Q: The target is bacterial ferritin, with this sequence: MAGASESYHEPIEQLSEKTRDMHRALVSVQEELEAVDWYQQRADATDDEELKGLLLHNMREEIEHACMVLEWLRRNHPDFAEQMKIYLFTEKPILEAEEEDADLSDASRSGPTKSLNKFTIGSMKGESKS

The starting minibinder is: GRPLSRAELRSRIHEILFDIKEAILILKVYKRKNPGEDAEVIQEIIEILERTHRELKRIKWDLQ

Co-folded model of the target and the binder:
Amino acid sequence: MAGASESYHEPIEQLSEKTRDMHRALVSVQEELEAVDWYQQRADATDDEELKGLLLHNMREEIEHACMVLEWLRRNHPDFAEQMKIYLFTEKPILEAEEEDADLSDASRSGPTKSLNKFTIGSMKGESKS
Amino acid sequence: GRPLSRAELRSRIHEILFDIKEAILILKVYKRKNPGEDAEVIQEIIEILERTHRELKRIKWDLQ
């Protein structure tokens, strides 16, 4: 259903305003992305071309809204900004960006076949930011 | 059962909102394909559903 937690896991009075704002943003982007999934599935299921078009139109609006909230997260959370800089708007294969950063920080490590799998197996991605 | 938790209530309202939105879209398509004297009644039903959708969205927000 909803992917991000919709409730607080600690008493609200122990959370900073910044944490509460981040929670609101996280729940919002989760709901926008869930709506994208819902509209796409309904669009696939209908035989009516006009209804399909309306469903897909609404889906695109939810994508826009999700991206607006993601940009707010980028502007307001340095860790989001750092990771988005590594992976978004690059032409590299996604796992190559992760492996290049890890390889530079671990020049003596041997394991190129290991890097073809999920690189986080059993080791920390310390300085690689990947 | 026990009464629903806030999270369970929020989740159920979230699903209901999708159902209402689908009904609205179906009615809009039907109205466009069937112009005539029934279009005004269909438009009134759409507006009722849109208000209901907005109210349930507000309730869902308050359960956050």
């Amino acid at each position: 259903m909803a992917g991000a937690s919709e409730s607080y896991h600690e008493p609200i009075e122990q959370l900073s305003e910044k944490t509460r704002d981040m929670h609101r943003a996280l729940v919002s982007v989760q709901e926008e992305l869930e709506a994208v999934d819902w509209y796409q599935q309904r669009a696939d299921a209908t035989d009516d071309e006009e209804l399909k078009g309306l469903l897909l139109h609404n889906m695109r609006e939810e994508i826009e809204h999700a991206c607006m909230v993601l940009e707010w997260l980028r502007r307001n959370h340095p860790d989001f900004a750092e990771q988005m800089k590594i992976y978004l708007f690059t032409e590299k294969p996604i796992l190559e960006a992760e492996e290049e950063d890890a390889d530079l920080s671990d020049a003596s490590r041997s394991g190129p076949t290991k890097s073809l799998n999920k690189f986080t197996i059993g080791s920390m991605k310390g300085e690689s930011k990947s | 059962g026990r009464p629903l938790s806030r999270a369970e209530l929020r989740s159920r309202i979230h699903e209901i909102l999708f159902d209402i939105k689908e009904a609205i879209l179906i009615l809009k398509v039907y109205k466009r394909k069937n112009p005539g004297e029934d279009a005004e009644v269909i438009q009134e039903i759409i507006e009722i559903l849109e208000r209901t959708h907005r109210e349930l969205k507000r309730i869902k927000w308050d359960l956050q």

Every effect on binding discussed here, like every structure, is a computational prediction rather than a measurement.

What does L25E, in the binder's first helix, do?

A: This mutant is predicted to bind more weakly than the starting design, which remains the reference. Binder L25 rests against the target's L54 and L55, a hydrophobic patch on a helix. The mutant cannot be placed reliably on the target, so its contacts are unknown. A likely explanation is that glutamate would have to shed water next to leucines that offer its charge nothing in return.

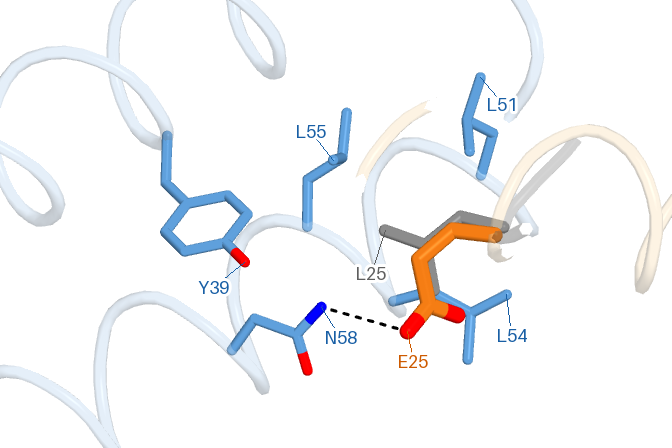
Binder mutation L25E, with the old side chain in gray, the new one in orange, and target residues Y39, L51, L54, L55 and N58 in blue. Dashes in these pictures mark polar contacts in a single prediction; some don't hold up in repeat predictions, and the text doesn't count them.

Q: What about I26Y, one position along?

A: It is expected to hurt, so I26 stays. The isoleucine makes a nonpolar contact with target L51, while the tyrosine mutant has no trustworthy bound structure. A long aromatic side chain with a polar tip may simply be a poor fit for that space.

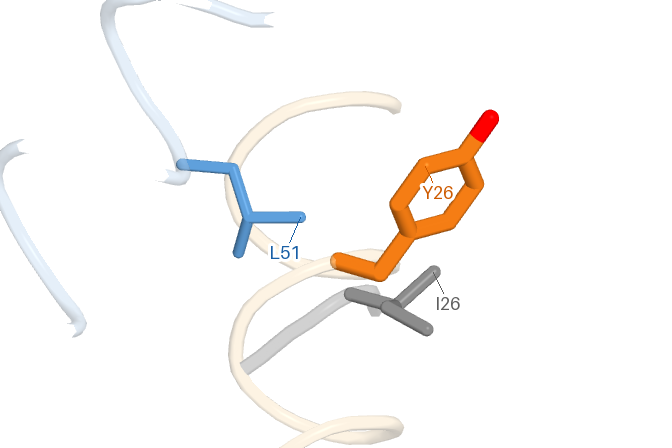
Binder mutation I26Y beside target L51.

Q: How does L25F fare?

A: Predicted binding is weaker, and the reference is unchanged. Phenylalanine is hydrophobic like leucine, yet no dependable arrangement emerges to show it taking over the contacts with target L54 and L55. This suggests that shape matters here as well as hydrophobicity, and that a rigid ring is hard to accommodate.

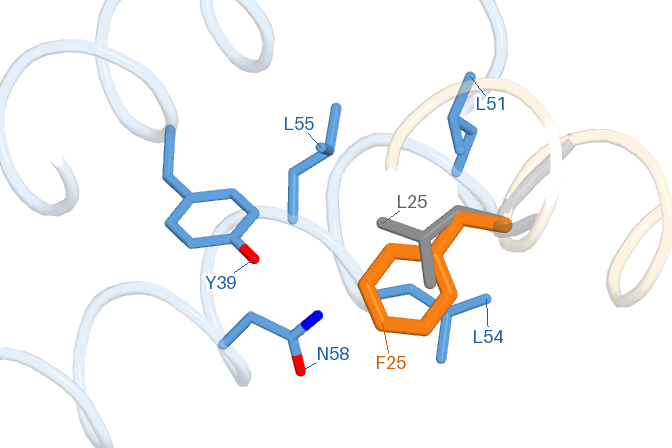
The L25F mutant overlaid on the earlier design's pose, with target Y39, L51, L54, L55 and N58.

Q: And F18I, also in the first helix?

A: That mutation is predicted to be neutral and is not kept. Binder F18 lies against target E34, A35 and W38, whereas isoleucine meets A35, W38 and Y39. The contact shifts along the target helix, and either hydrophobic side chain appears to cover this partly aromatic surface about equally well.

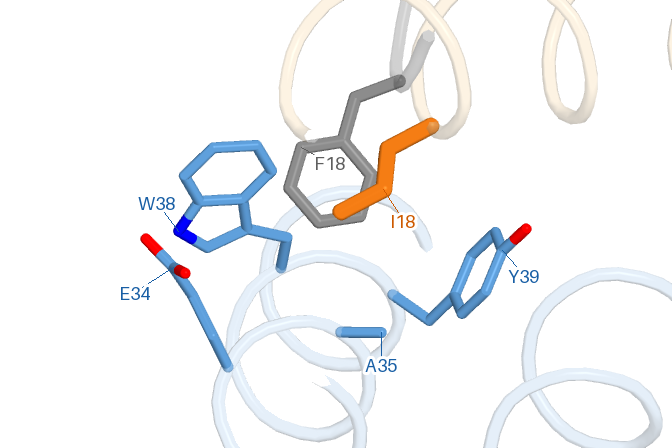
Binder mutation F18I among target E34, A35, W38 and Y39.

Q: What happens when E15D shortens an acidic side chain in that helix?

A: Predicted binding is about the same, and the reference keeps E15. The glutamate touches target M1 and sits near the like charge of target E34. Aspartate loses the M1 contact but remains close to E34, so that touch on the target's N terminus seems to count for little.

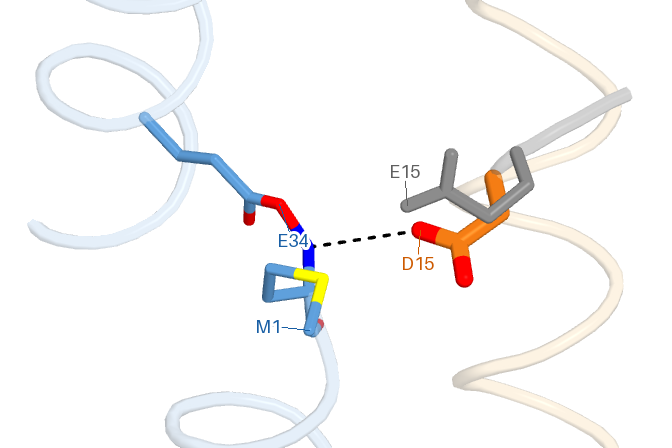
Binder mutation E15D with target M1 and E34.

Q: What about the same shortening in E22D?

A: It is expected to neither help nor hurt, so E22 stays. This first-helix glutamate leans on target R42 and forms a salt bridge with it. Aspartate preserves both interactions and also reaches target W38, with no evident gain from the extra contact.

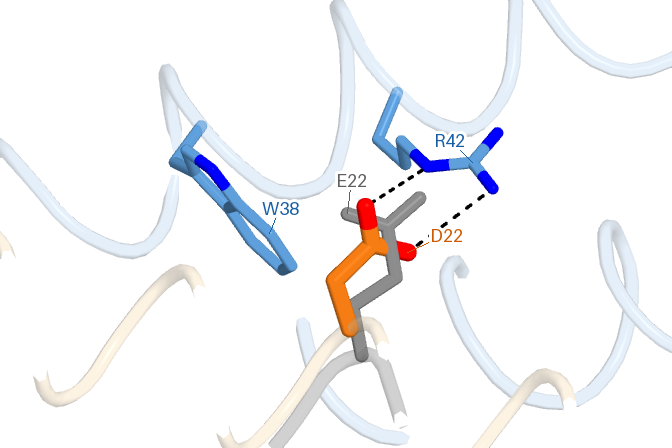
Binder mutation E22D near target W38 and R42.

Q: And reversing that charge with E22R?

A: The reversal is predicted to destabilize the complex and is dropped. Arginine cannot make glutamate's salt bridge to target R42, and the mutant's position on the target is uncertain. The probable trouble is a long, positively charged side chain placed next to another one.

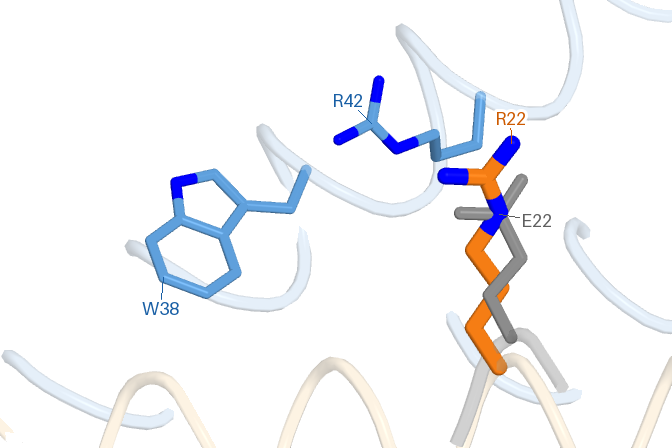
Binder mutation E22R near target W38 and R42.

Q: How does L25I compare with the reference?

A: It is predicted to be deleterious, so leucine is retained. There is no reliable structure to show what becomes of the contacts with target L54 and L55. Isoleucine is the same size as leucine but branches closer to the backbone, which may put bulk where this patch cannot take it.

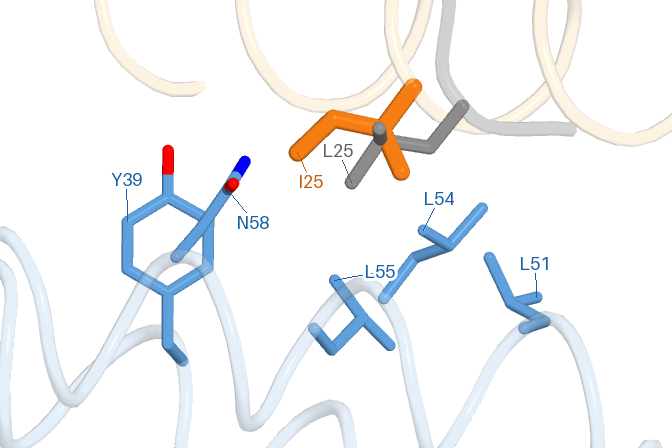
Binder mutation L25I with target Y39, L51, L54, L55 and N58.

Q: What does Q64F do, in the loop at the binder's C terminus?

A: This mutant is predicted to bind more tightly and becomes the reference. The glutamine only grazes target R24 and V27, and the phenylalanine only grazes target Y8, so the local contacts do not explain the gain.

The interface does shift elsewhere. Binder H14 gains a hydrogen bond to the backbone of target E31 and a contact with W38. Binder F18 trades target E34 and A35 for Y39, which binder K21 no longer touches. The benefit may come from this reseating of the first helix.

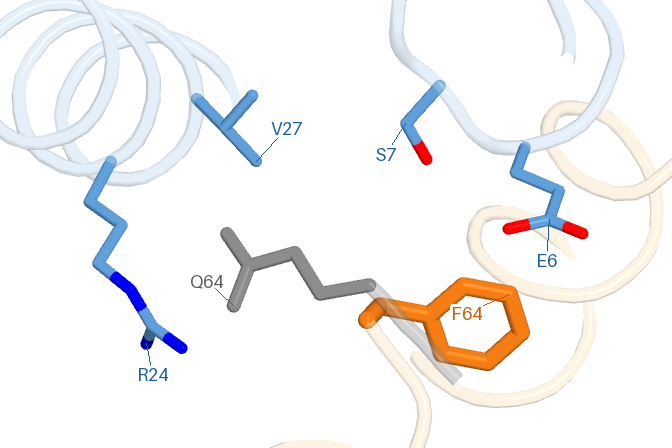
Binder mutation Q64F with target E6, S7, R24 and V27.

Q: With F64 in place, what is the effect of E22S?

A: Predicted binding is essentially unchanged, and the mutation is not carried forward. Glutamate's packing and salt bridge with target R42 give way to a hydrogen bond from serine to the same arginine. Since a small uncharged residue does as well, the salt bridge looks dispensable.

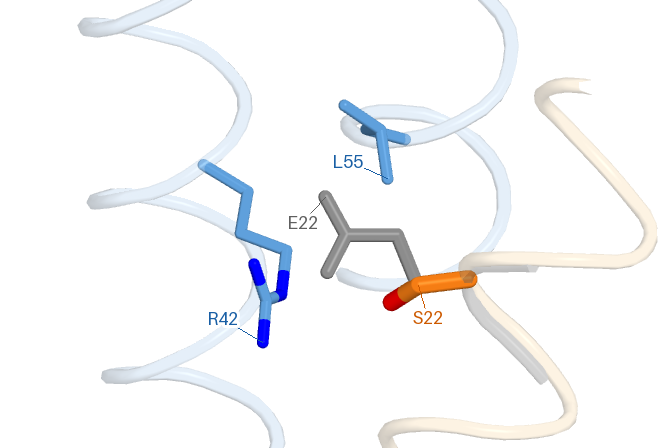
Binder mutation E22S with target R42 and L55.

Q: What does E15D do in this reference?

A: Here it is predicted to bind much more weakly, so E15 stays. The glutamate now lies against target W38, and the aspartate mutant has no well-defined binding mode. Glutamate's extra methylene plausibly lets it reach the indole ring where aspartate falls short. The same mutation is neutral in the starting design, so a position's tolerance can change when the interface shifts.

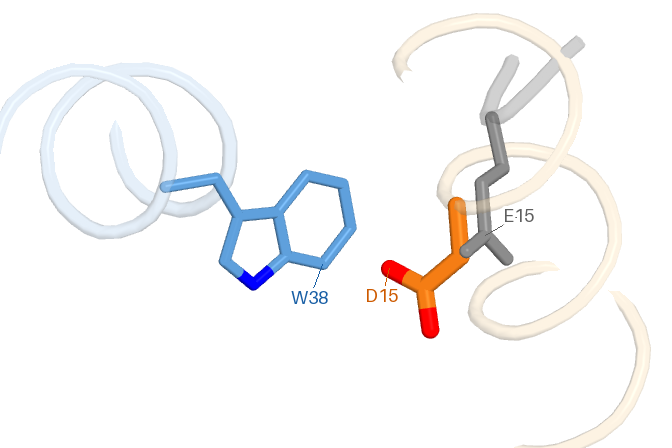
Binder mutation E15D beside target W38.

Q: How about K33R, toward the end of the first helix?

A: It is predicted to stabilize the complex, and it joins Q64F in the reference. Lysine forms a salt bridge with D48 in a target loop, while arginine pairs with both D48 and the nearby helical E50. Its broad guanidinium group seems well suited to spanning the two carboxylates. Binder L25 also picks up a contact with target N58.

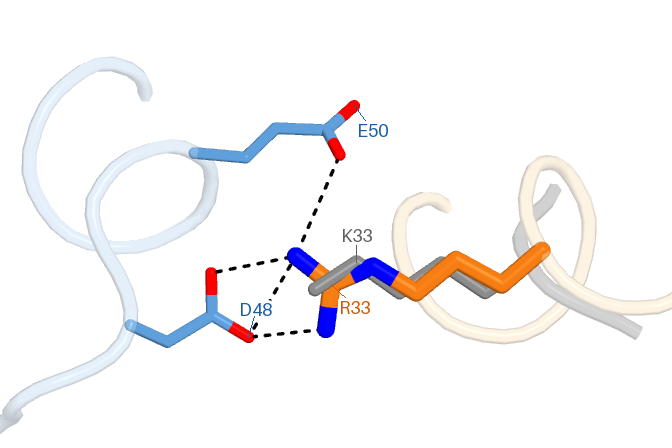
Binder mutation K33R with target D48 and E50.

Q: What comes of combining S11A, E15G and R32Y, all in the first helix?

A: The combination is expected to hurt badly, and none of it is kept. In the reference, S11 has no consistent partner, E15 contacts target W38, and R32 both lies against target E50 and forms a salt bridge with it. The mutant's contacts cannot be assigned with confidence. Glycine removes the side chain that meets W38 and tends to loosen helices, while tyrosine removes the charge facing E50. Either could matter, but the blame cannot be pinned on one mutation.

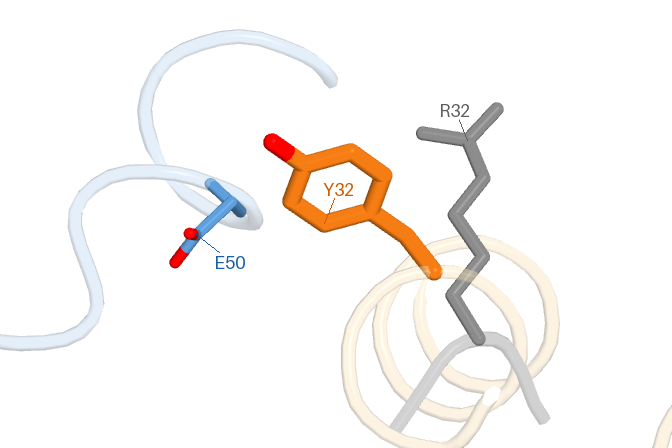
Binder mutation R32Y beside target E50.

Q: What is the prediction for L25W?

A: Predicted binding is far weaker, and the reference stands. Leucine at this stage nestles against target L54, L55 and N58, and no convincing complex emerges with tryptophan. As with phenylalanine, the ring is probably too bulky to let the binder and target helices meet.

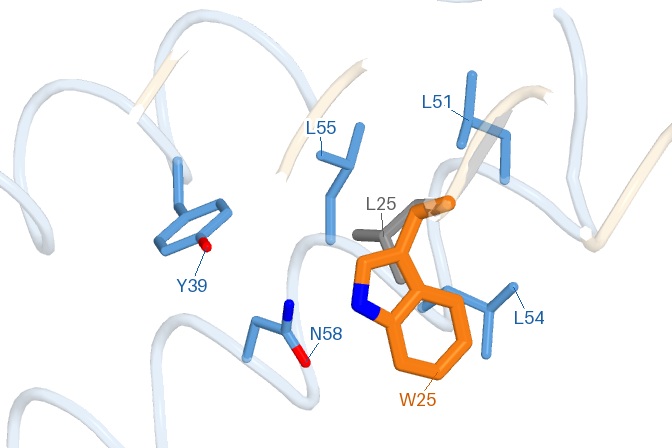
The L25W mutant overlaid on the earlier design's pose, with target Y39, L51, L54, L55 and N58.

Q: And E22V?

A: This one is predicted to be beneficial and is added to the reference. Valine gives up the salt bridge with target R42 and makes only light contact with Y39, R42 and L55. Such faint contacts do not fully explain the result. One reading is that this partly nonpolar spot suits a compact hydrophobic residue, which avoids both the cost of dehydrating a polar group and any repulsion from R42.

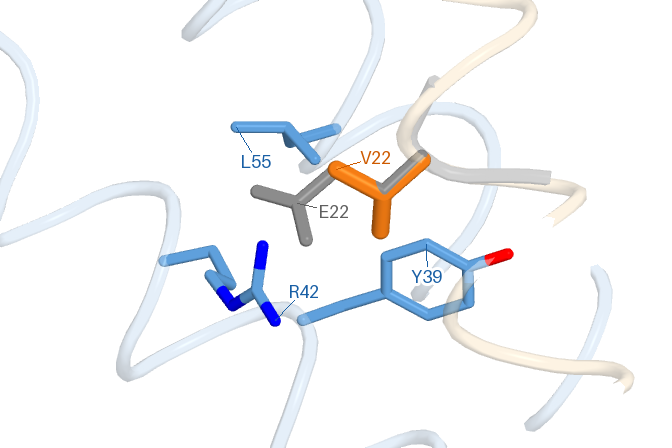
Binder mutation E22V among target Y39, R42 and L55.

Q: What does R32F do?

A: It is predicted to destabilize the complex, so R32 is retained. Phenylalanine still lies against target E50, as arginine does, but the salt bridge is gone. That points to the positive charge as the useful feature at this position.

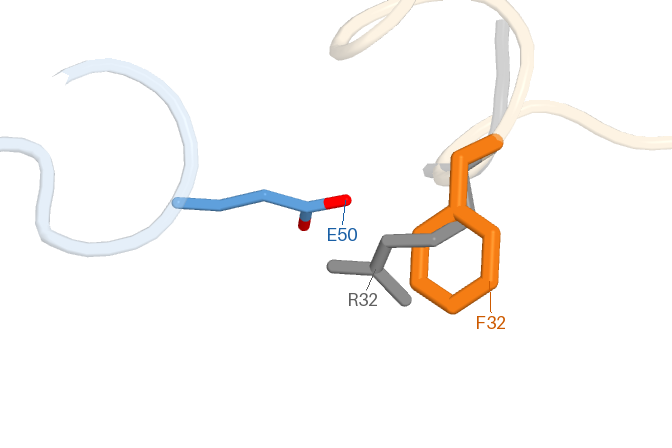
Binder mutation R32F beside target E50.

Q: What about S11A and L25A in the first helix, together with K60H in the second?

A: This mutant is predicted to bind more tightly, and all three mutations enter the reference. Position 11 has no lasting contact with the target before or after. A25 keeps leucine's contact with target L54 but lets go of L55 and N58. H60 makes a hydrogen bond to target E31 in place of lysine's salt bridge. Elsewhere, binder F64 settles onto target R24 and V27, while binder R10 loses its contact with V27.

Alanine favors helices, and a smaller residue at 25 may let the binder seat more comfortably, which would fit the poor showing of the rings and isoleucine there. Still, none of the three mutations is tested alone, so none can be given the credit.

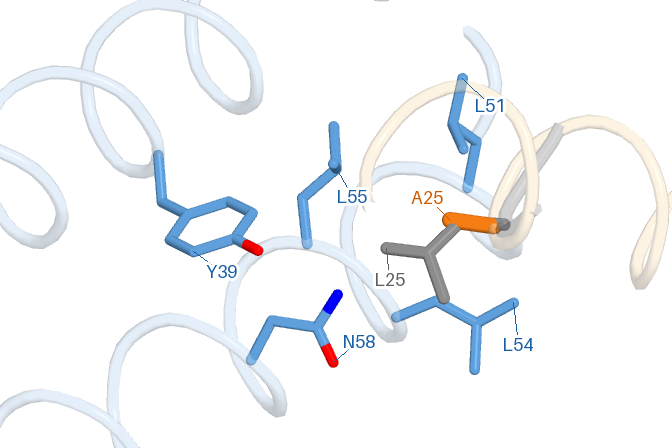
Binder mutation L25A with target Y39, L51, L54, L55 and N58.

Q: Which design comes out best overall?

A: The one carrying S11A, E22V, L25A, K33R, K60H and Q64F. It is predicted to bind much more tightly than the starting design, and its interface is modelled with confidence.

Its sequence is: GRPLSRAELRARIHEILFDIKVAIAILKVYKRRNPGEDAEVIQEIIEILERTHRELKRIHWDLF

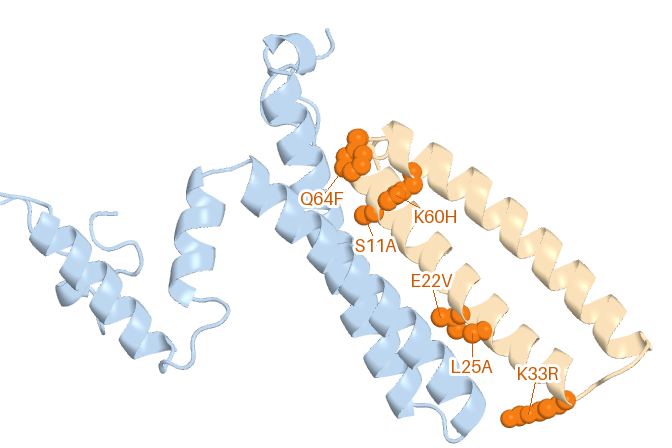
The whole final complex, with the target in pale blue, the binder in pale orange, and side chains that differ from the start as orange spheres.

Q: So what does this target want from a binder?

A: The predictions favor a helix that presents compact nonpolar side chains to the target's leucine patch. Binder V22 meets target L55, A25 meets L54, and I26 and V29 meet L51. Next to that patch, they favor positive charge facing the target's acidic residues, with binder R32 paired to E50 and R33 to both D48 and E50.

Around target W38, the preference is for side chains long enough to lie against the ring, namely binder H14, E15 and F18, although isoleucine serves equally well at 18 in the starting design. H14 also forms hydrogen bonds with target E34 and the backbone of E31. Target E31 further takes a salt bridge from binder R10 and a hydrogen bond from H60. At that end of the interface, the binder's aromatic W61 and F64 cover target R24, F64 also reaches V27, and binder A7 sits against the target's E6 and S7.

The predictions disfavor glutamate, isoleucine or an aromatic ring at binder position 25, tyrosine at 26, and arginine at 22 opposite target R42. They also argue against trading the charge at 32 for a ring, or shortening E15 once it rests on target W38. Salt bridges are best judged individually, since the one to target E50 appears worth keeping while the one to R42 can be given up.